User: The target is TrmO, a tRNA (N6-threonylcarbamoyladenosine(37)-N6)-methyltransferase from Bacillaceae. The site consists mostly of β-strands, with hydrophobic side chains lying among acids and bases. How can a 91-residue minibinder cover the greasy parts while accommodating charges of both signs?

Target sequence: MGHITLVSIGKVKTSIKDKSYENWGDIVSEIHIDTPYIEGLEGLSDYSHAIVLFFMDDFRESFDGVWKRKPRGIEELAEKGCFAQRTKYRPNPIGVSVVEVMSIDADRIVVKGLDANDGTPVLDIKPYIPAFDVREDVKVPGWMKGLMENYF

Starting binder: SSVERAVAAIREAAEKAKNPDDKEAMFRVADAVEELARKYGLDATANIMPVYYEDDPDNPTYYILVKLGNVEVLTSVEGGKISVIVKVYKQ

Folding the sequences together gives this model.
């Protein structure tokens, strides 16, 4: 079985239209949940943070079968596989962000730190739970630390 | 000063608002930021993020994120109504 079908549960509404914006951690956005899924929000307001899974639909057809690329096109860096990076150039351009939940009112969730463009389809929302989502004593390669200095 | 730039940014956004209730509300937000920052000697930054809706493009929701010292204040202005969320962050 090589194909699966997912549904969009809602969309991002934001003032940001270009992912090159700095300080994504300060961006306030709305997530508008489609009517059939609103009941799924019950209890989410008890959490300060959530994990948002979204589909970078503008990049659906940008995957050209090239499995390795230099991170951000930086010439000095060796090529890395798409699964070793958080790149949009991958078979399924699924984005993942941990966001602060500022408020929930009916179908409208106000979040801070969502690095998704206006109109982006939302696939899923999960509560952020430190027992599941935090690990200590982690290692990342040095080139990754350098890339993250200016992202947030 | 950081306060002058933050207040100017909010007032500039207020000048662009098409709904006069939103304009008045945002000027009140700017005045409050200026008053608090000066009274307590705080640095201030402001980021104004309007979210527009296709079926009512003249009435966005304005999200105004203000950092005052170690306090972060998110204000929303929608139809002239001001809603406030205050966060205090430890150093």
């Amino acid at each position: 079985m090589g194909h699966i079908t997912l549904v969009s549960i809602g969309k991002v509404k934001t003032s940001i239209k270009d992912k090159s914006y700095e300080n994504w951690g300060d961006i306030v956005s709305e997530i508008h949940i489609d009517t059939p899924y609103i009941e799924g929000l019950e209890g989410l307001s008890d959490y300060s943070h959530a994990i948002v899974l979204f589909f970078m639909d503008d990049f659906r057809e940008s995957f050209d079968g090239v499995w390795k690329r230099k991170p951000r096109g930086i010439e000095e860096l060796a090529e890395k596989g798409c699964f070793a990076q958080r790149t949009k150039y991958r078979p399924n351009p699924i984005g993942v962000s941990v966001v602060e939940v500022m408020s929930i009112d009916a179908d409208r969730i106000v979040v801070k730190g969502l690095d998704a463009n206006d109109g982006t389809p939302v696939l899923d929302i999960k509560p952020y739970i430190p027992a599941f989502d935090v690990r200590e004593d982690v290692k990342v390669p040095g080139w990754m630390k350098g890339l993250m200095e200016n992202y947030f | 000063s950081s306060v002058e730039r933050a207040v100017a940014a909010i007032r500039e956004a207020a000048e662009k608002a098409k709904n006069p209730d939103d304009k008045e509300a945002m000027f009140r937000v700017a005045d409050a930021v200026e008053e608090l920052a000066r009274k307590y000697g705080l640095d201030a930054t402001a980021n104004i993020m309007p979210v527009y809706y296709e079926d009512d493009p003249d009435n966005p929701t304005y999200y105004i994120l203000v950092k005052l010292g170690n306090v972060e204040v998110l204000t929303s202005v929608e139809g002239g109504k001001i809603s406030v969320i205050v966060k205090v962050y430890k150093q």

Advisor: Burying hydrophobic surface is generally favorable, but polar groups that lose their water need new partners. Single swaps in the binder probe that balance. Each design is compared with the reference, meaning the best design so far. All structures and binding effects here are predicted by a model, not measured in experiments.

User: What does E72→K do? Binder E72, on strand 3, forms a salt bridge with target K112 but sits near the target acids D26 and E100.

Advisor: Predicted affinity falls, so the starting design remains the reference. The lysine pairs with target D26, and binder Y89 gains a hydrogen bond to target E100. However, binder K67 loses its own bridge to D26, and the new positive charge lies near target K112. The swap probably just changes D26's partner while turning an attraction into a repulsion.

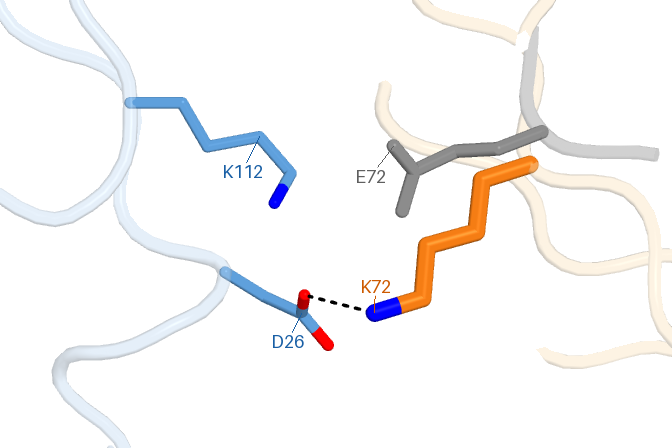
E72→K, with the old side chain in gray, the new one in orange, and target D26 and K112 in blue. In every panel, a dashed line is a polar contact in that particular model; only those that persist from model to model count as bonds in the text.

User: On strand 1, binder M49 rests against target I27 and V28. What about M49→N?

Advisor: This design is expected to be a stronger binder and becomes the reference. Asparagine hydrogen-bonds to target S15 and to the backbone of target V28. Binder P50 also settles against S15, and binder V51 against target E30. A short amide seems to suit a spot where the target offers polar partners, and it may let its neighbors approach more closely.

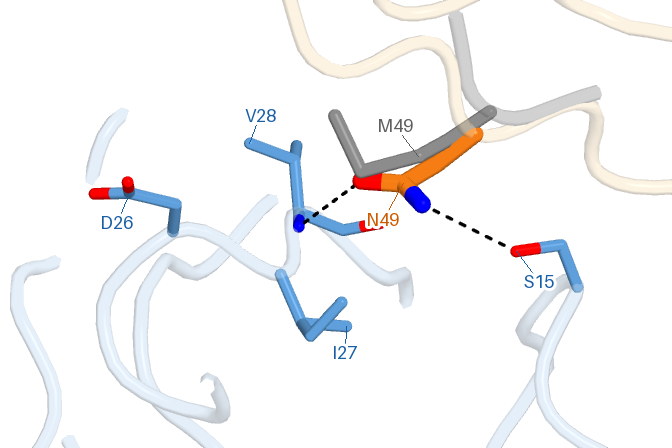
M49→N beside target S15, D26, I27 and V28.

User: And N49→A, replacing the amide that bonds to target S15 and V28?

Advisor: Predicted affinity decreases, and N49 stays. Alanine only grazes S15, both hydrogen bonds disappear, and binder P50 and V51 give up their new contacts. This suggests that the amide itself matters, beyond simply being smaller than methionine.

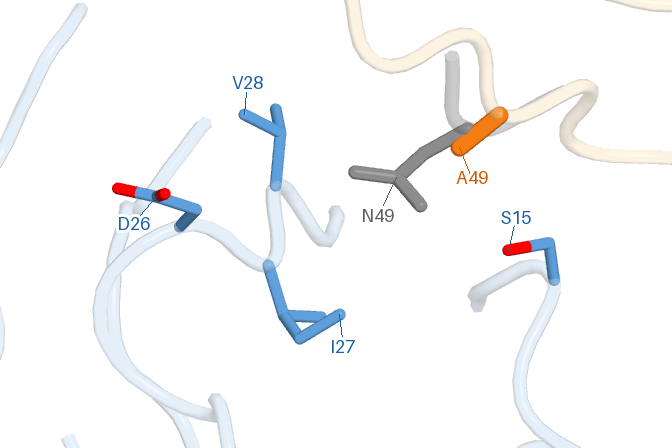
N49→A with target S15, D26, I27 and V28.

User: Binder Y53, in a loop, hydrogen-bonds to target E30 and R108 and lies against target E30 and H32. How does Y53→S fare?

Advisor: Predicted affinity is about the same, so the reference keeps tyrosine. Serine makes no lasting contact with the target, and the contacts do not explain why losing so much costs so little.

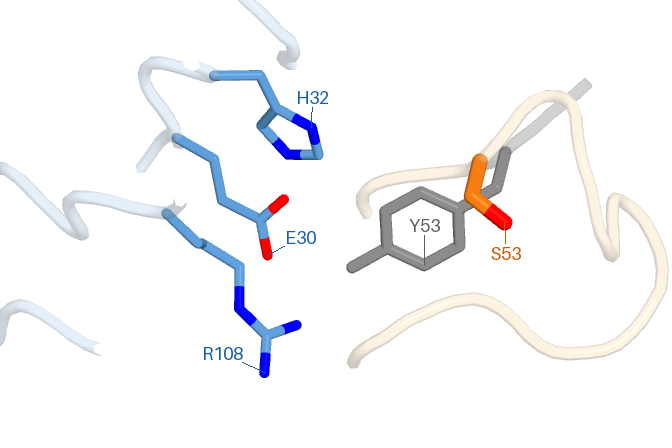
Y53→S near target E30, H32 and R108.

User: Its loop neighbor, binder E54, has no steady partner on the target. What happens with E54→Q?

Advisor: There is little change in predicted affinity, and the swap is not kept. Glutamine finds no partner either, so removing this charge appears to matter little to the interface.

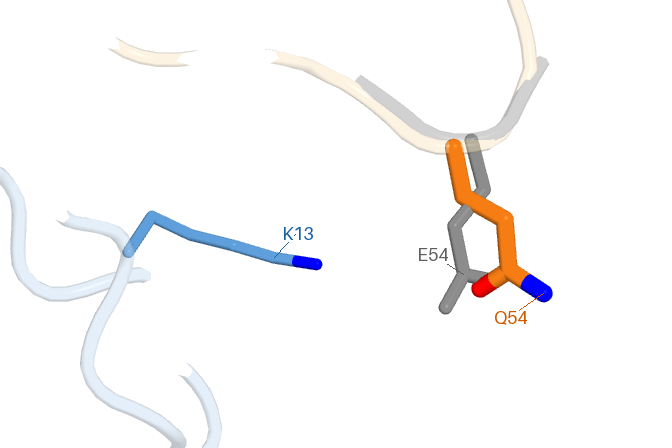
E54→Q with target K13.

User: Binder T61, on strand 2, only brushes target E30 and R108. What does T61→Y bring?

Advisor: The design is expected to be a weaker binder, so T61 remains. The new tyrosine lies against target R108 and hydrogen-bonds to it. Meanwhile, binder Y53 loses its bond to R108, and both binder V51 and Y53 lose their packing against target E30. The large ring probably makes its contacts at its neighbors' expense.

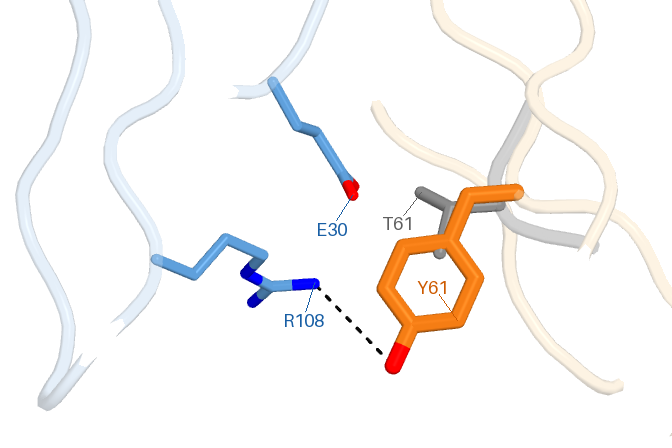
T61→Y beside target E30 and R108.

User: What about V86→T on strand 4, where the valine makes no consistent target contact?

Advisor: Predicted affinity rises, and T86 joins N49 in the reference. Threonine packs against target M102. Elsewhere, binder V51 loses contact with target T14, binder K87 loses its salt bridge to target E100, and binder K90 comes near the like-charged target K112. Threonine is nearly valine's shape, so its hydroxyl may favor a slightly different seating of the strand, though these mixed changes only partly explain the gain.

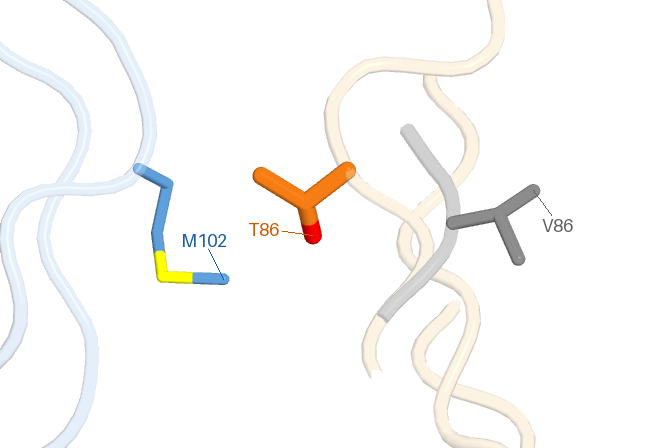
V86→T near target M102, with the old binder laid onto the new pose.

User: In this reference, binder Y53 hydrogen-bonds to target E30 and touches both E30 and target H32. What follows from Y53→H?

Advisor: Predicted affinity holds roughly level, and Y53 stays. Histidine keeps the bond to E30 but not the packing, and the backbone hydrogen bond between binder Y52 and target K13 is lost. As with serine, the tyrosine ring looks dispensable.

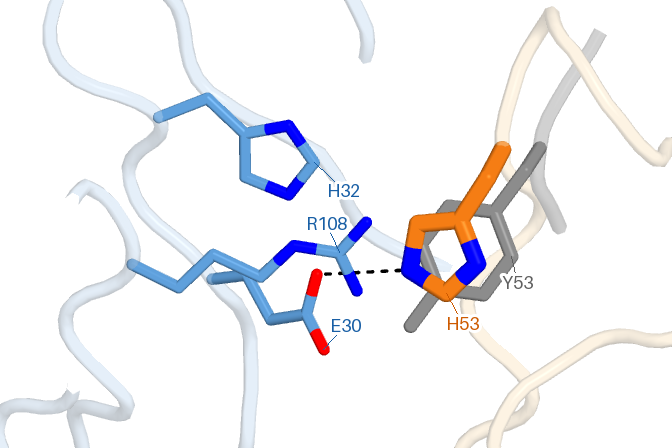
Y53→H with target E30, H32 and R108.

User: Binder N59 sits in a loop without a regular target contact. Does N59→D change anything?

Advisor: Predicted affinity hardly moves, so the reference stands. Aspartate does not engage the target either, and its charge is probably too distant to matter.

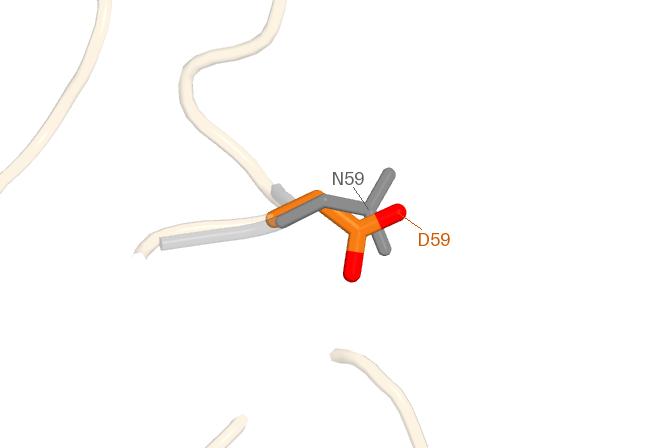
N59→D, with no target residue close enough to be drawn.

User: Back on strand 1, binder V51 now touches target K13 and E30. How about V51→I?

Advisor: Predicted affinity increases, and I51 is carried forward. Isoleucine keeps both contacts and also reaches target T14, restoring a contact lost with V86→T. Its extra carbon plausibly fills a small gap. A hydrophobic residue can suit such polar neighbors because lysine, glutamate and threonine all have hydrocarbon portions to pack against.

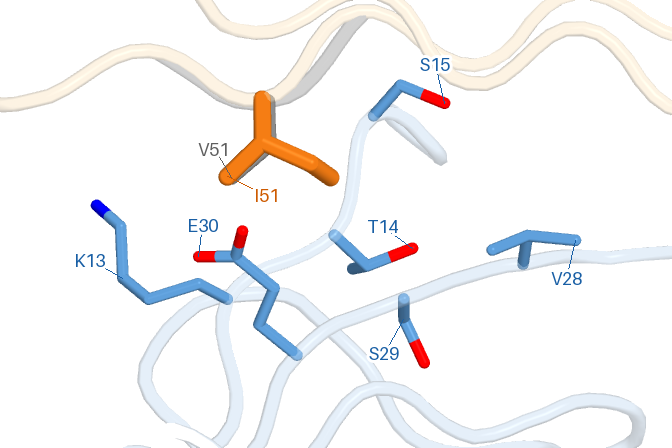
V51→I among target K13, T14, S15, V28, S29 and E30.

User: Binder E54 still lacks a stable target contact. What does shortening it with E54→D do?

Advisor: It leaves predicted affinity essentially unchanged, and E54 is retained. Aspartate does form a salt bridge with target K13. Surface ion pairs compete with water, which may be why this one adds so little.

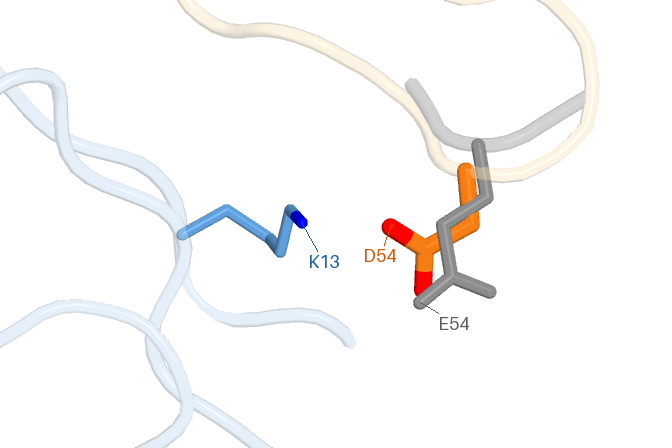
E54→D beside target K13.

User: And E24→A, on the binder's second helix, where the glutamate has no sustained contact with the target?

Advisor: The design is expected to bind about as well as the reference, which stays in place. Alanine makes no steady contact either, consistent with a position outside the binding face.

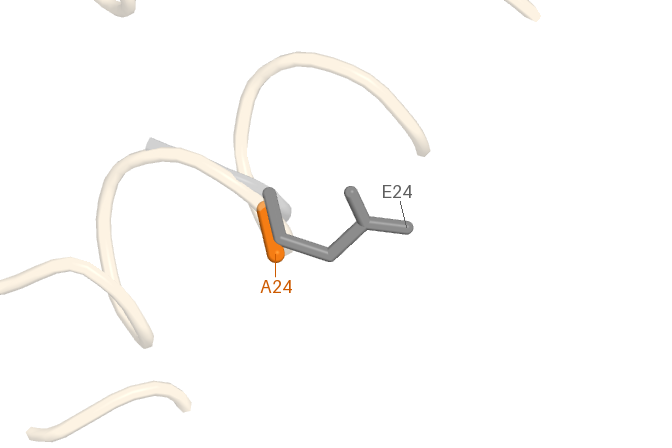
E24→A, with no target residue near enough to show.

User: Binder T86 leans on target M102. What is the effect of T86→I?

Advisor: A weaker binder is expected, so threonine stays. Although more hydrophobic, isoleucine does not hold the M102 contact. Binder K87 regains its bridge to target E100, and binder K90 moves away from target K112. This resembles the arrangement with valine, supporting the idea that threonine helps by changing how the strand sits.

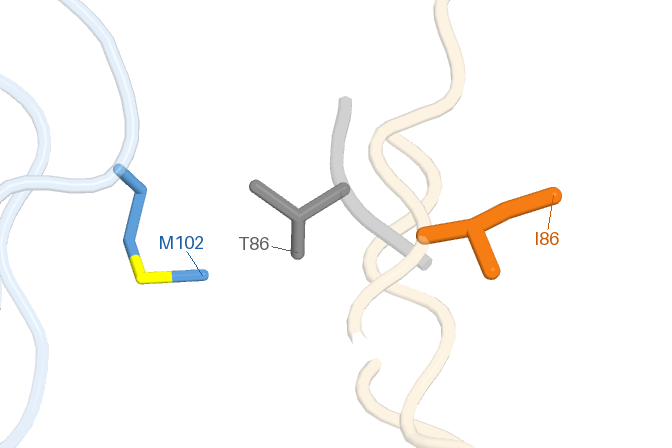
T86→I next to target M102.

User: How does E72→K behave in the current reference? Binder E72 still pairs with target K112, close to target D26 and E100.

Advisor: Predicted affinity falls sharply, and E72 is kept. Lysine again bridges to D26 while facing the positive K112. This time binder T86 also loses target M102, which binder K87 now touches, and binder K90 leaves the vicinity of K112. Reversing the charge likely hurts in both settings, and disturbing strand 4 may account for the larger loss here.

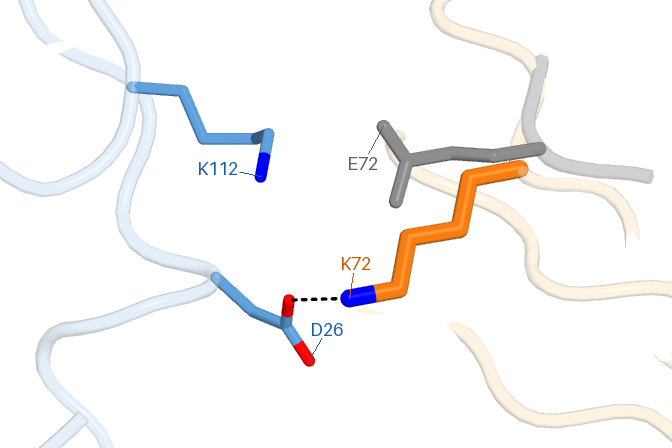
E72→K with target D26 and K112.

User: On strand 2, binder Y63 lies across target V28, E30 and V110 and hydrogen-bonds to E30. What about Y63→V?

Advisor: This design is expected to be a much weaker binder and is set aside. No reliable bound arrangement emerges, so valine's contacts cannot be described. Presumably it is too short to cover the two target valines, and it has no hydroxyl to offer E30.

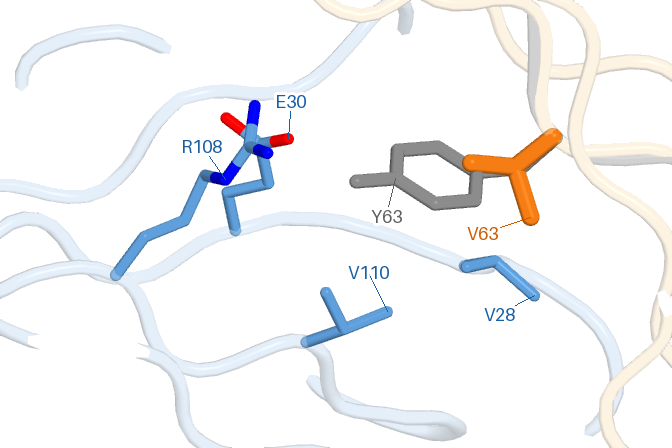
Y63→V laid onto the earlier design's pose, with target V28, E30, R108 and V110.

User: Binder I51 contacts target K13, T14 and E30. What happens with I51→Y?

Advisor: Predicted affinity decreases steeply, so I51 remains. The binder cannot be placed on the target with confidence. A reasonable inference is that a space accommodating valine or isoleucine cannot take a large aromatic ring.

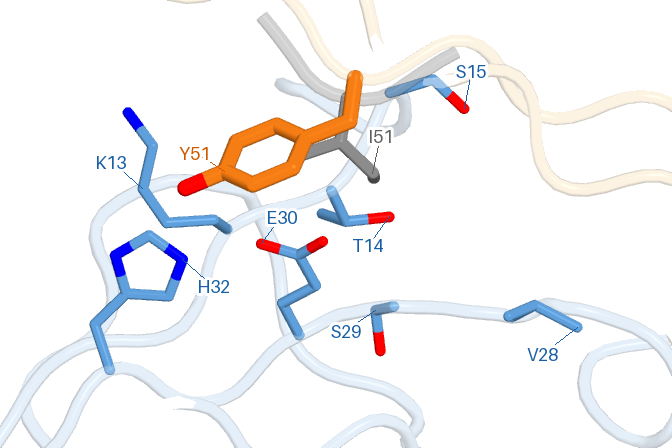
I51→Y among target K13, T14, S15, V28, S29, E30 and H32.

User: What does T86→F do, putting a ring where threonine meets target M102?

Advisor: Predicted affinity falls, and the reference keeps T86. Phenylalanine makes no persistent target contact. Binder K87 instead touches M102 and bridges to target E100, while binder K90 is no longer near target K112. Valine, isoleucine and phenylalanine all trail threonine, which points to its small, polar side chain as the useful feature.

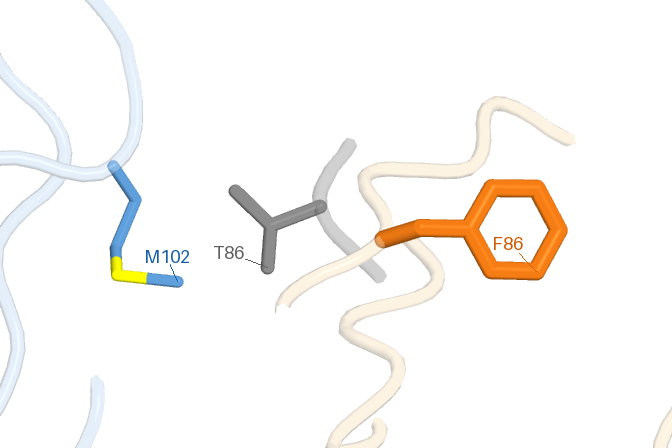
T86→F near target M102.

User: Binder Y53 currently bonds to target E30 and R108 and rests on target E30 and H32. How does Y53→I compare?

Advisor: Predicted affinity decreases, so tyrosine is retained. Isoleucine makes only glancing contact with R108. Lost contacts alone are an unlikely cause, since serine gives them up without a clear penalty in an earlier reference. A branched hydrophobic side chain may fit this loop or its charged surroundings poorly.

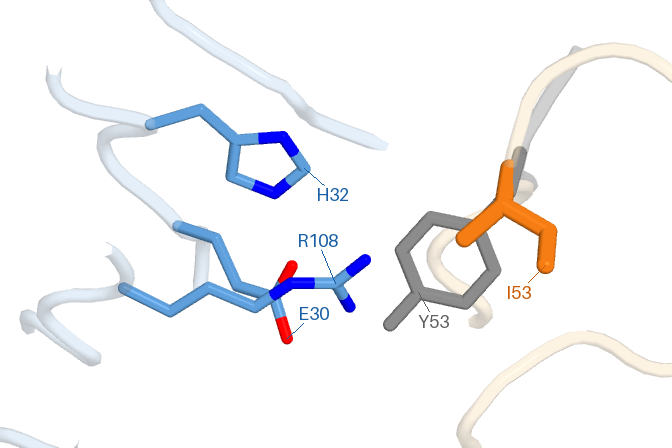
Y53→I beside target E30, H32 and R108.

User: Which design comes out best overall?

Advisor: The one carrying M49→N/V51→I/V86→T. It is expected to be a much stronger binder than the start, and its interface is predicted with confidence.

Final binder: SSVERAVAAIREAAEKAKNPDDKEAMFRVADAVEELARKYGLDATANINPIYYEDDPDNPTYYILVKLGNVEVLTSVEGGKISVITKVYKQ

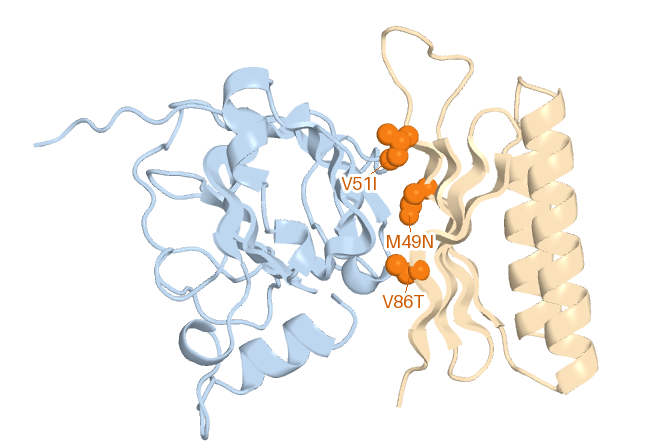
The whole final complex, with the target in pale blue, the binder in pale orange, and the side chains that differ from the start as orange spheres.

User: So what does this target want from a binder?

Advisor: The predictions favor a sheet that covers target V28, M102 and V110 while meeting the polar groups around them. Binder Y63 does both, with a ring for the valines and a hydroxyl for target E30. Binder L65, L74 and I85 add hydrophobic packing, although no swap tests them. Around these, the favored binder residues are a short amide at 49 for target S15 and the V28 backbone, a medium aliphatic side chain at 51, an acid at 72 facing target K112, and threonine at 86 beside target M102. Binder position 53 tolerates tyrosine, histidine or serine, and the charge changes at 24, 54 and 59 make little difference.

The predictions disfavor shrinking binder Y63 to valine, placing lysine at 72, and putting tyrosine at 51 or 61. They also argue against alanine at 49, isoleucine at 53 and purely hydrophobic side chains at 86. A new contact is best judged together with the neighboring contacts it displaces.